Nanobody recognition of an HTH merR-type domain-containing protein

The target was an HTH merR-type domain-containing protein from Pseudomonadota, possibly a single domain of it.

Target sequence: MSKTYSISELANEFDLTTRSIRFYEDQELLHPTRRGQTRVYSSKDRVRLKLTIRGKRLGFSLAEIRELFELWDETRSGSKSSCI

Starting nanobody, numbered sequentially along the chain: QVQLQESGGGLVAAGGSLRLSCAASGNILFIIARGWYRQAPGKERELVASINRLGDTIYADSVKGRFTISRDNAKNTVYLAMASLKPEDTAVYYCAAGLVTPLSSFGDFDTSARYWGQGTQVTVSS

Folding the sequences together gives this model.
């Protein structure tokens, strides 16, 4: 929660355009906050971006990756690993 | 969990053909690859053919040109079309699914998990 990233830092780390990162936000894969007009990405957003890229390489659609993230959030919120 | 149900096995004369089917149900979102393995008496289970989400296929050398793996995503089913069958193809054929688990690796998916069907016998008589 304490470490945050700019859109440029994430774009550079993952060799992406800033347009791609904004597109992933539009697809509800990333949930940055705002500081004024500037997007602020969390450590969770960085993990989601990494997993989005890897999921696409495994052949998942963005909608499927979003569904995987939703299931992951439910599992963590429900606190039982037996949900897998 | 994922459940896999094979069908289509049986007895066939050498030179003949069979088509195996494997329907998947349950948590199929997690499936990243589907395939067929076989095990003859006294031998180790071996990969026959696989297909991933991108459509890339892998075949054992012993079946290349004779077997074709395909899929029907709408029915969550993979098929193994077996042609020019030989007595050496006699085995129990198992459907397998490789899965991703979202909870197991730091910064990545864990892709090591697999589920297996109960197997279907293919017997090729000479």
């Amino acid at each position: 929660m304490s470490k945050t990233y700019s859109i440029s830092e994430l774009a550079n780390e993952f060799d992406l355009t800033t347009r791609s990162i904004r597109f992933y936000e539009d697809q509800e894969l990333l949930h940055p906050t705002r500081r004024g007009q500037t997007r602020v990405y969390s450590s969770k957003d960085r993990v989601r971006l990494k997993l989005t890229i890897r999921g696409k390489r495994l052949g998942f659609s963005l909608a499927e990756i979003r569904e995987l993230f939703e299931l992951w959030d439910e599992t963590r919120s429900g606190s039982k690993s037996s949900c897998i | 969990q994922v459940q896999l149900q094979e069908s289509g096995g049986g007895l066939v004369a050498a030179g003949g053909s069979l088509r195996l089917s494997c329907a998947a149900s349950g948590n199929i979102l997690f499936i990243i690859a589907r395939g067929w393995y076989r095990q003859a008496p006294g031998k180790e289970r071996e990969l026959v053919a696989s297909i991933n989400r991108l459509g890339d296929t892998i075949y054992a050398d012993s079946v290349k040109g004779r077997f074709t793996i395909s899929r029907d995503n709408a029915k969550n089913t993979v098929y193994l079309a077996m042609a020019s069958l030989k007595p050496e193809d006699t085995a129990v054929y198992y459907c397998a699914a490789g899965l991703v688990t979202p909870l197991s690796s730091f910064g990545d998916f864990d892709t090591s998990a697999r589920y297996w069907g109960q197997g279907t016998q293919v017997t090729v008589s000479s």

All structures and binding effects here are model predictions, and experiments might show otherwise.

The first design was I31Y+R53N+P102V+F109I. In CDR2, R53 had lain against target L58, G59 and F60, hydrogen bonding to the G59 backbone and forming a salt bridge with E64. In CDR1, I31 had grazed target F60, while in CDR3, P102 had met target W72 and F109 had covered target L51, R54, G55 and L58. The design underperformed badly in silico and had no reliable pose. Asparagine lacks arginine's reach and charge, which may have contributed.

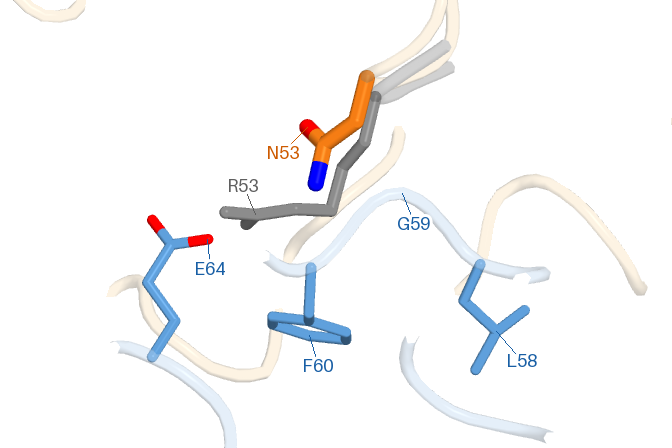
R53N near target L58, G59, F60 and E64, with the old side chain gray, the new one orange and target residues blue. These views use one predicted model apiece and draw its polar contacts as dashes; only those that persist from model to model count as bonds in the text.

L29G+F30H+R53L changed R53 along with two CDR1 residues: L29, which rested on target E64, E67 and L68, and F30, on target L68 and L71. The calculation strongly disfavored it and could not place it with confidence. Glycine removed a hydrophobic side chain, and leucine could not form a salt bridge, both plausible costs.

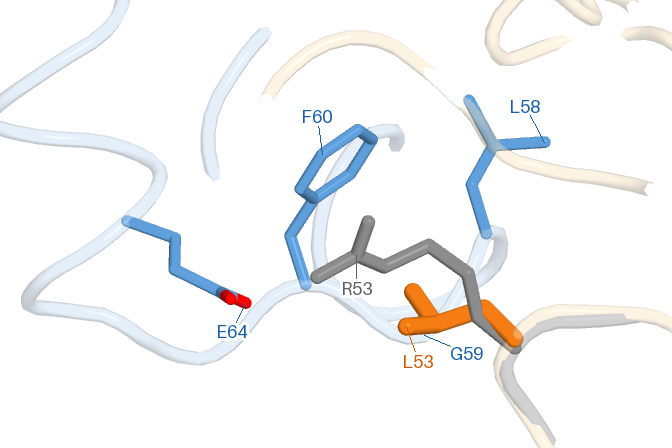
R53L near target L58, G59, F60 and E64.

L29V+L54Y+T111Y shortened L29, enlarged CDR2 residue L54, which sat on target G59, and replaced CDR3 residue T111, which brushed target L58. It was predicted to diminish binding sharply. No dependable pose emerged to show whether the tyrosines were too bulky or the valine too short.

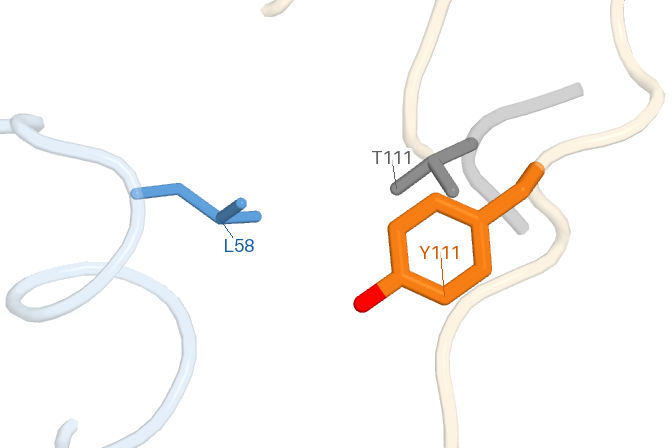
T111Y beside target L58.

L29I+P102G+L103S+F106N altered the residues facing target E64, E67 and L68 (L29) and target W72 (P102), plus two CDR3 residues with no consistent contact. It outperformed the starting nanobody in silico by a wide margin and became the parent sequence. I29 kept leucine's partners and G102 only skimmed W72, but S103 now met target L51 and W72, the N106 backbone hydrogen bonded to target K50, and F109 also reached W72. Replacing proline and two idle hydrophobic side chains may have let CDR3 settle closer, although no mutation was tested alone.

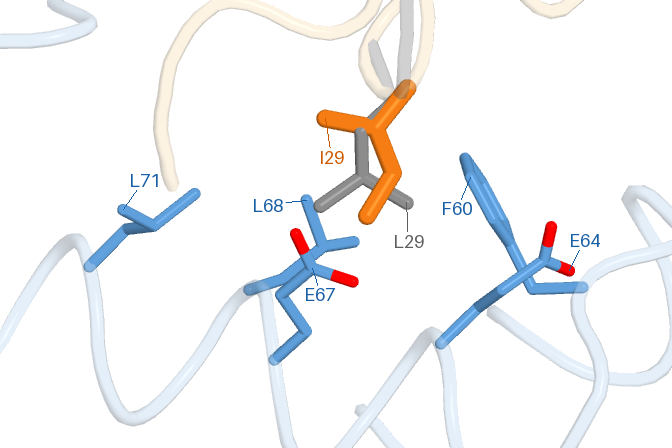
L29I among target F60, E64, E67, L68 and L71.

Next came I32V+S105D+N106Y+G107Y. I32 in CDR1 had touched target F60, S105 had brushed target V47, and the backbones of N106 and G107 had hydrogen bonded to target K50 and R54, respectively. The design was heavily disfavored by the calculation. V32 met target L58 and F60, the D105 backbone bonded to target R76, Y106 lay on target K44 and V47, and Y107 on target W72 and R76. However, both original hydrogen bonds and the S103 contacts vanished, suggesting that the rings displaced the loop.

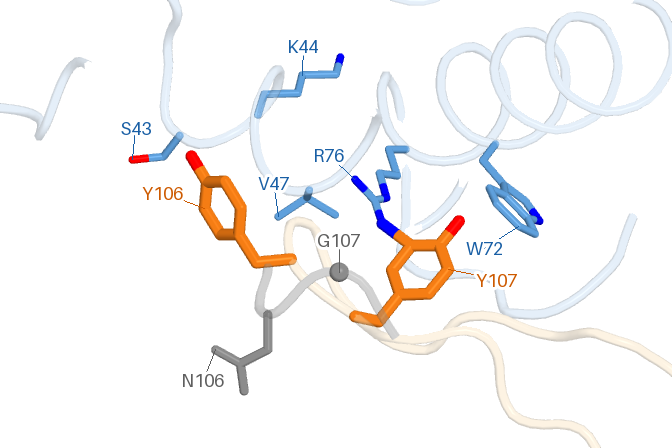
G107Y and N106Y with target S43, K44, V47, W72 and R76.

In the parent sequence, F30 touched target L68, L71 and C83, L54 touched target G59, and T101 lay at the edge of target W72 and I84. Replacing them by F30L+L54H+T101N was predicted to diminish binding greatly. The pose was too uncertain to assign a cause.

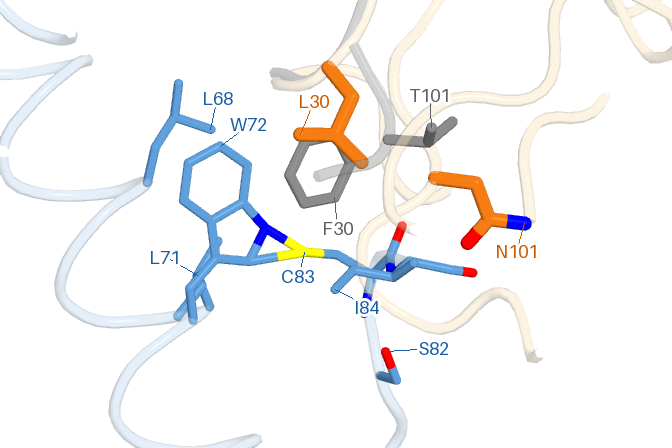
F30L and T101N near target L68, L71, W72, C83 and I84.

I29V+G102P+S105D+F109L trimmed I29, on target E64, E67 and L68, and F109, on target L51, R54, G55, L58 and W72, and changed two residues that only skimmed target W72 and V47. It underperformed the parent sequence severely in silico. V29 and D105 kept their predecessors' contacts, P102 met W72 and D108 gained a salt bridge with target K50, but L109 held only L51 and R54, and S103 lost its partners. Leucine probably covered too little of the surface that the ring had occupied.

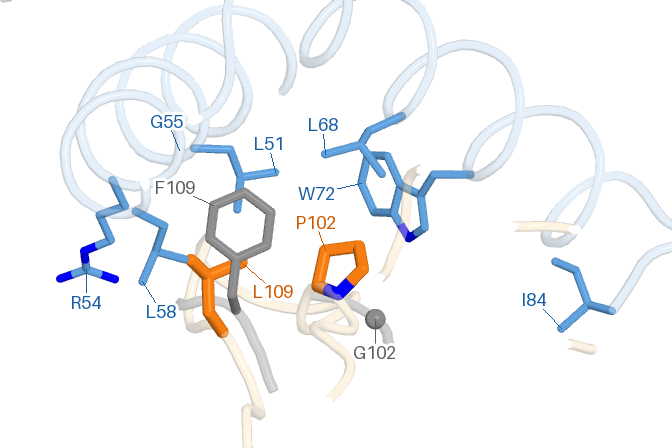
F109L and G102P with target L51, R54, G55, L58 and W72.

I29L+F30S+D108Y changed the CDR1 pair around target L68 and replaced D108, which formed a salt bridge with target R54. The calculation disfavored it strongly, leaving its placement unresolved. Leucine had already fitted position 29 in the starting nanobody, so the polar serine and the lost charge were likelier causes.

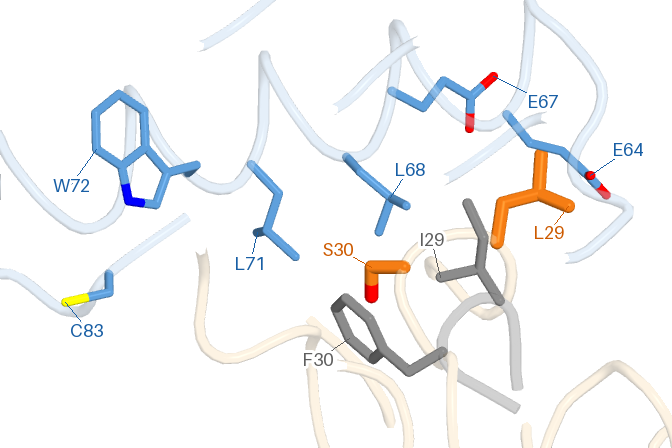
I29L and F30S near target E64, E67, L68, L71 and C83.

F30P+I32P+R53H replaced the residues touching target L68, L71 and C83 (F30), target F60 (I32), and target L58 to F60 and E64 (R53). Binding was predicted to diminish steeply, and no trustworthy pose was found. The prolines may have distorted CDR1, while histidine, shorter and mostly neutral, would imitate arginine poorly.

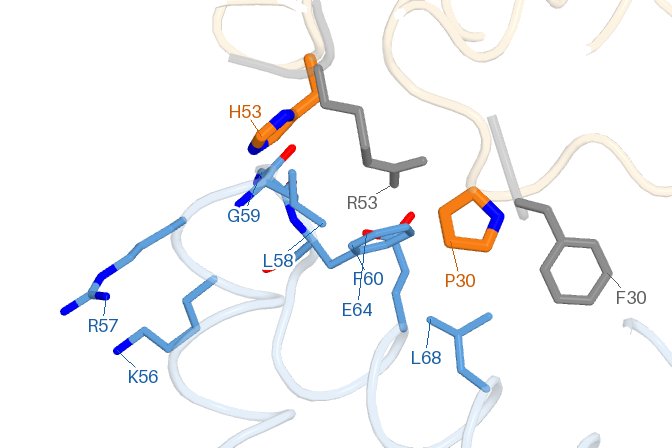
R53H and F30P near target L58, G59, F60, E64 and L68.

I32M+G102S+F109Y lengthened the side chain on target F60, added one beside target W72, and put a hydroxyl on the ring covering target L51, G55 and L58. This design underperformed markedly in silico, with an uncertain pose. Burying a hydroxyl on a largely nonpolar patch could have been costly.

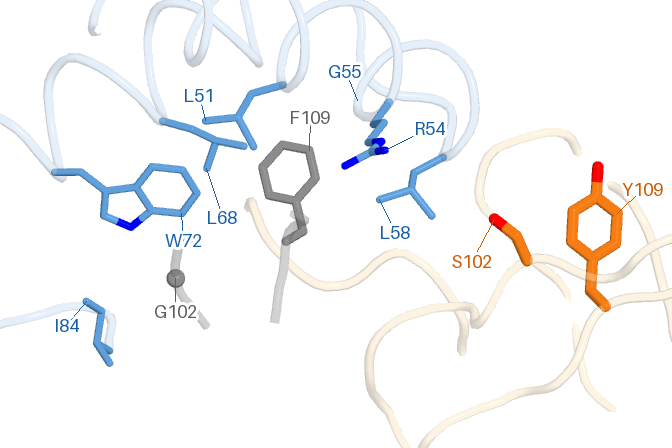
F109Y and G102S near target L51, R54, G55, L58 and W72.

I29Y+F30Y+D108M put tyrosines at both CDR1 positions around target L68 and exchanged the partner of target R54 for methionine. It was strongly disfavored by the calculation and could not be positioned reliably. Crowding in CDR1 and the missing salt bridge were both possible explanations.

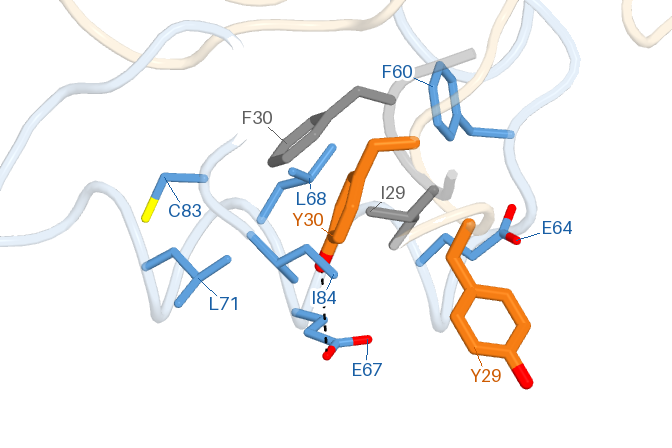
F30Y and I29Y near target E64, E67, L68, L71 and C83.

F30H+G102P+S103G altered the ring on target L68, L71 and C83, the glycine near target W72, and the serine on target L51 and W72. It underperformed the parent sequence in silico. H30 touched target L68 and W72 and P102 also met W72, but G103 made no lasting contact. Extra contact with the tryptophan apparently did not compensate for vacating the site beside L51.

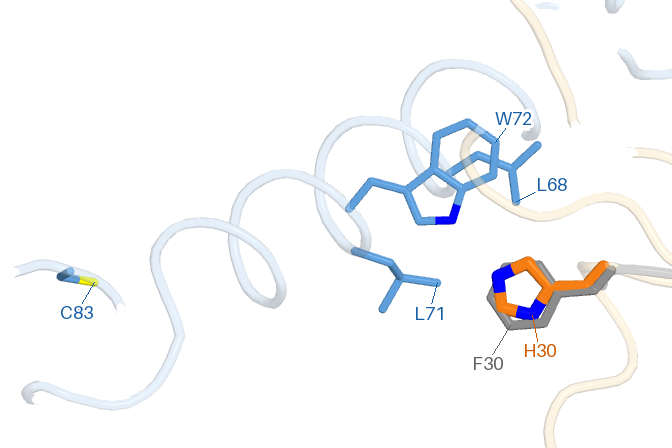
F30H with target L68, L71, W72 and C83.

G102P+S103L+G107S restored two starting residues near target W72 and replaced the glycine whose backbone bonded to target R54. The combination was predicted to diminish binding. P102 met W72, L103 again found no stable partner, and the S107 backbone bonded to target K50 in place of N106. R53 also lost its hydrogen bond to target G59. Position 103 was disengaged in every posed design with P102, hinting that proline held the loop unfavorably.

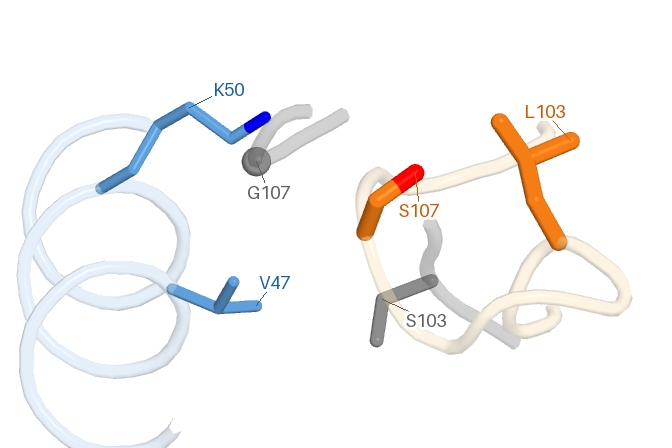
G107S and S103L with target V47 and K50.

R53E+S103R+S104L+S105A reversed the charge facing target E64 and replaced three serines, S103 on target L51 and W72 and the others just reaching target V47. The calculation disfavored it. The nanobody adopted a different pose, with E53 against target W72, R103 forming the salt bridge to target E64, and L104 and A105 disengaged. Repulsion between E53 and E64 may have driven this rearrangement.

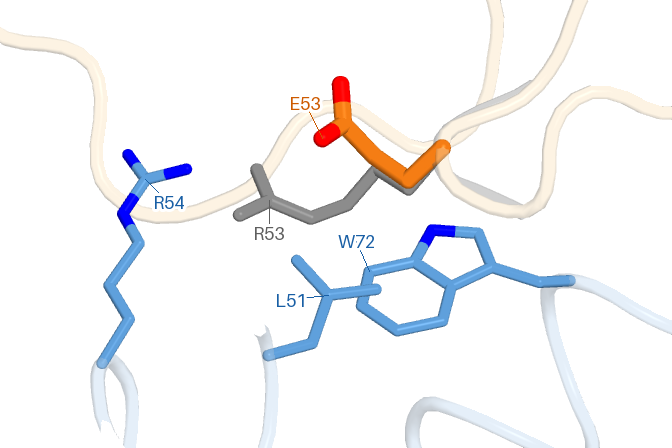
R53E with target L51, R54 and W72.

G102M+S104A+N106R+F109Q changed light contacts with target W72 and V47, the residue bonded to target K50, and the ring on target L51 to L58. It underperformed by a large margin in silico and yielded no convincing pose. Glutamine would suit the hydrophobic patch poorly, and arginine might be repelled by target K50 and R54.

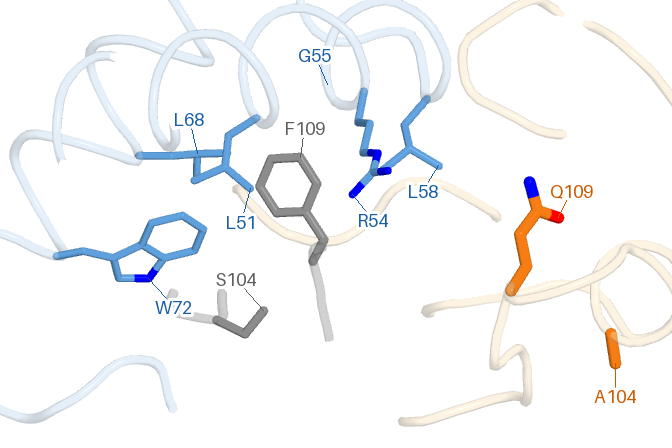
F109Q and S104A near target L51, R54, G55, L58 and W72.

T101M+G107S+F109Y involved the threonine bordering target W72 and I84, the glycine bonded to target R54, and the same ring. A large loss of binding was predicted, without a dependable pose. G107S and F109Y had each appeared in a disfavored design before, consistent with a tight fit around R54.

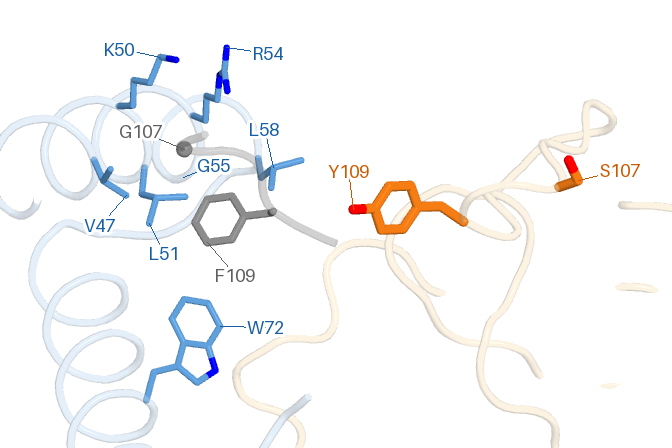
F109Y and G107S near target K50, L51, R54, G55 and L58.

L54N+S103N+G107A+D108A replaced the residues on target G59 (L54) and target L51 and W72 (S103), along with both polar links to target R54. The calculation disfavored it heavily and left the pose in doubt. Alanine necessarily removed the salt bridge at 108 and may have restricted the backbone at 107.

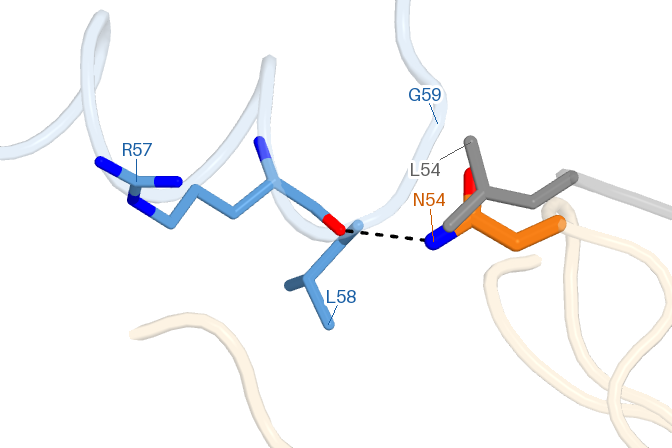
L54N beside target R57, L58 and G59.

F30L+G102A+S103M changed the ring on target L68, L71 and C83, the glycine skimming target W72, and the serine on target L51 and W72. It outperformed the parent sequence in silico and replaced it. M103 reached target L51, L68, F69, W72 and I84, while L30 shifted to I84, A102 grazed I84 and F109 gave up W72. The long, flexible methionine probably filled a hydrophobic pocket that serine had only bordered, though its effect was not isolated. F30L had also appeared in a strongly disfavored design, so its value remained unclear.

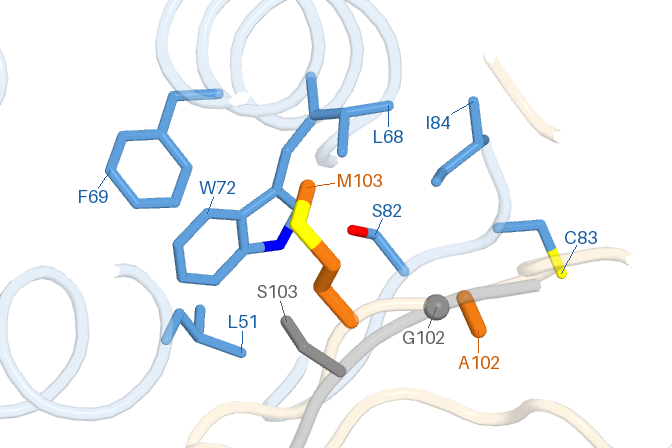
S103M and G102A with target L51, L68, F69, W72 and I84.

This design, carrying L29I+F30L+P102A+L103M+F106N relative to the starting nanobody, was the best overall. It far outperformed the start in silico, with moderate confidence in the predicted interface.

Its sequence was: QVQLQESGGGLVAAGGSLRLSCAASGNIILIIARGWYRQAPGKERELVASINRLGDTIYADSVKGRFTISRDNAKNTVYLAMASLKPEDTAVYYCAAGLVTAMSSNGDFDTSARYWGQGTQVTVSS

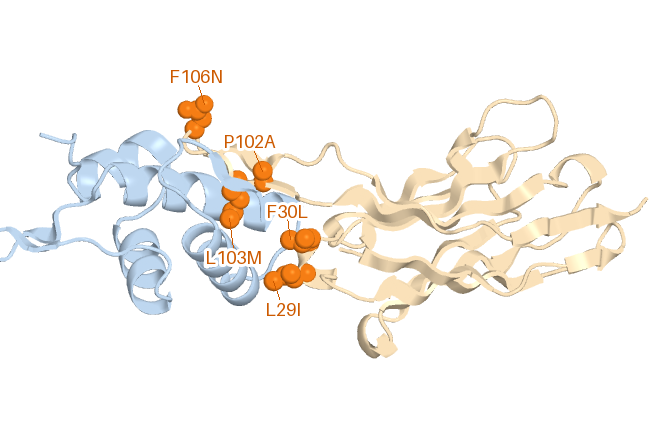
The whole final complex, with the target pale blue, the nanobody pale orange and side chains that differ from the start as orange spheres.

The predictions favored hydrophobic coverage of this target, flanked by complementary charges. On the nanobody, that meant phenylalanine at 109 over target L51, R54, G55 and L58, and methionine at 103, preceded by a small residue, among target L51, L68, F69, W72 and I84. Aliphatic side chains at 29, 32, 54 and 100 covered target L68, F60, G59 and their neighbors. Nanobody R53 paired with target E64 and the G59 backbone, D108 paired with target R54, and the backbones of N106 and G107 bonded to target K50 and R54.

The calculations argued against replacing nanobody R53, G107, D108 or F109, against proline at 102, and against tyrosine or polar residues in place of L54. Because mutations always came in groups, these preferences remain inferences from combinations.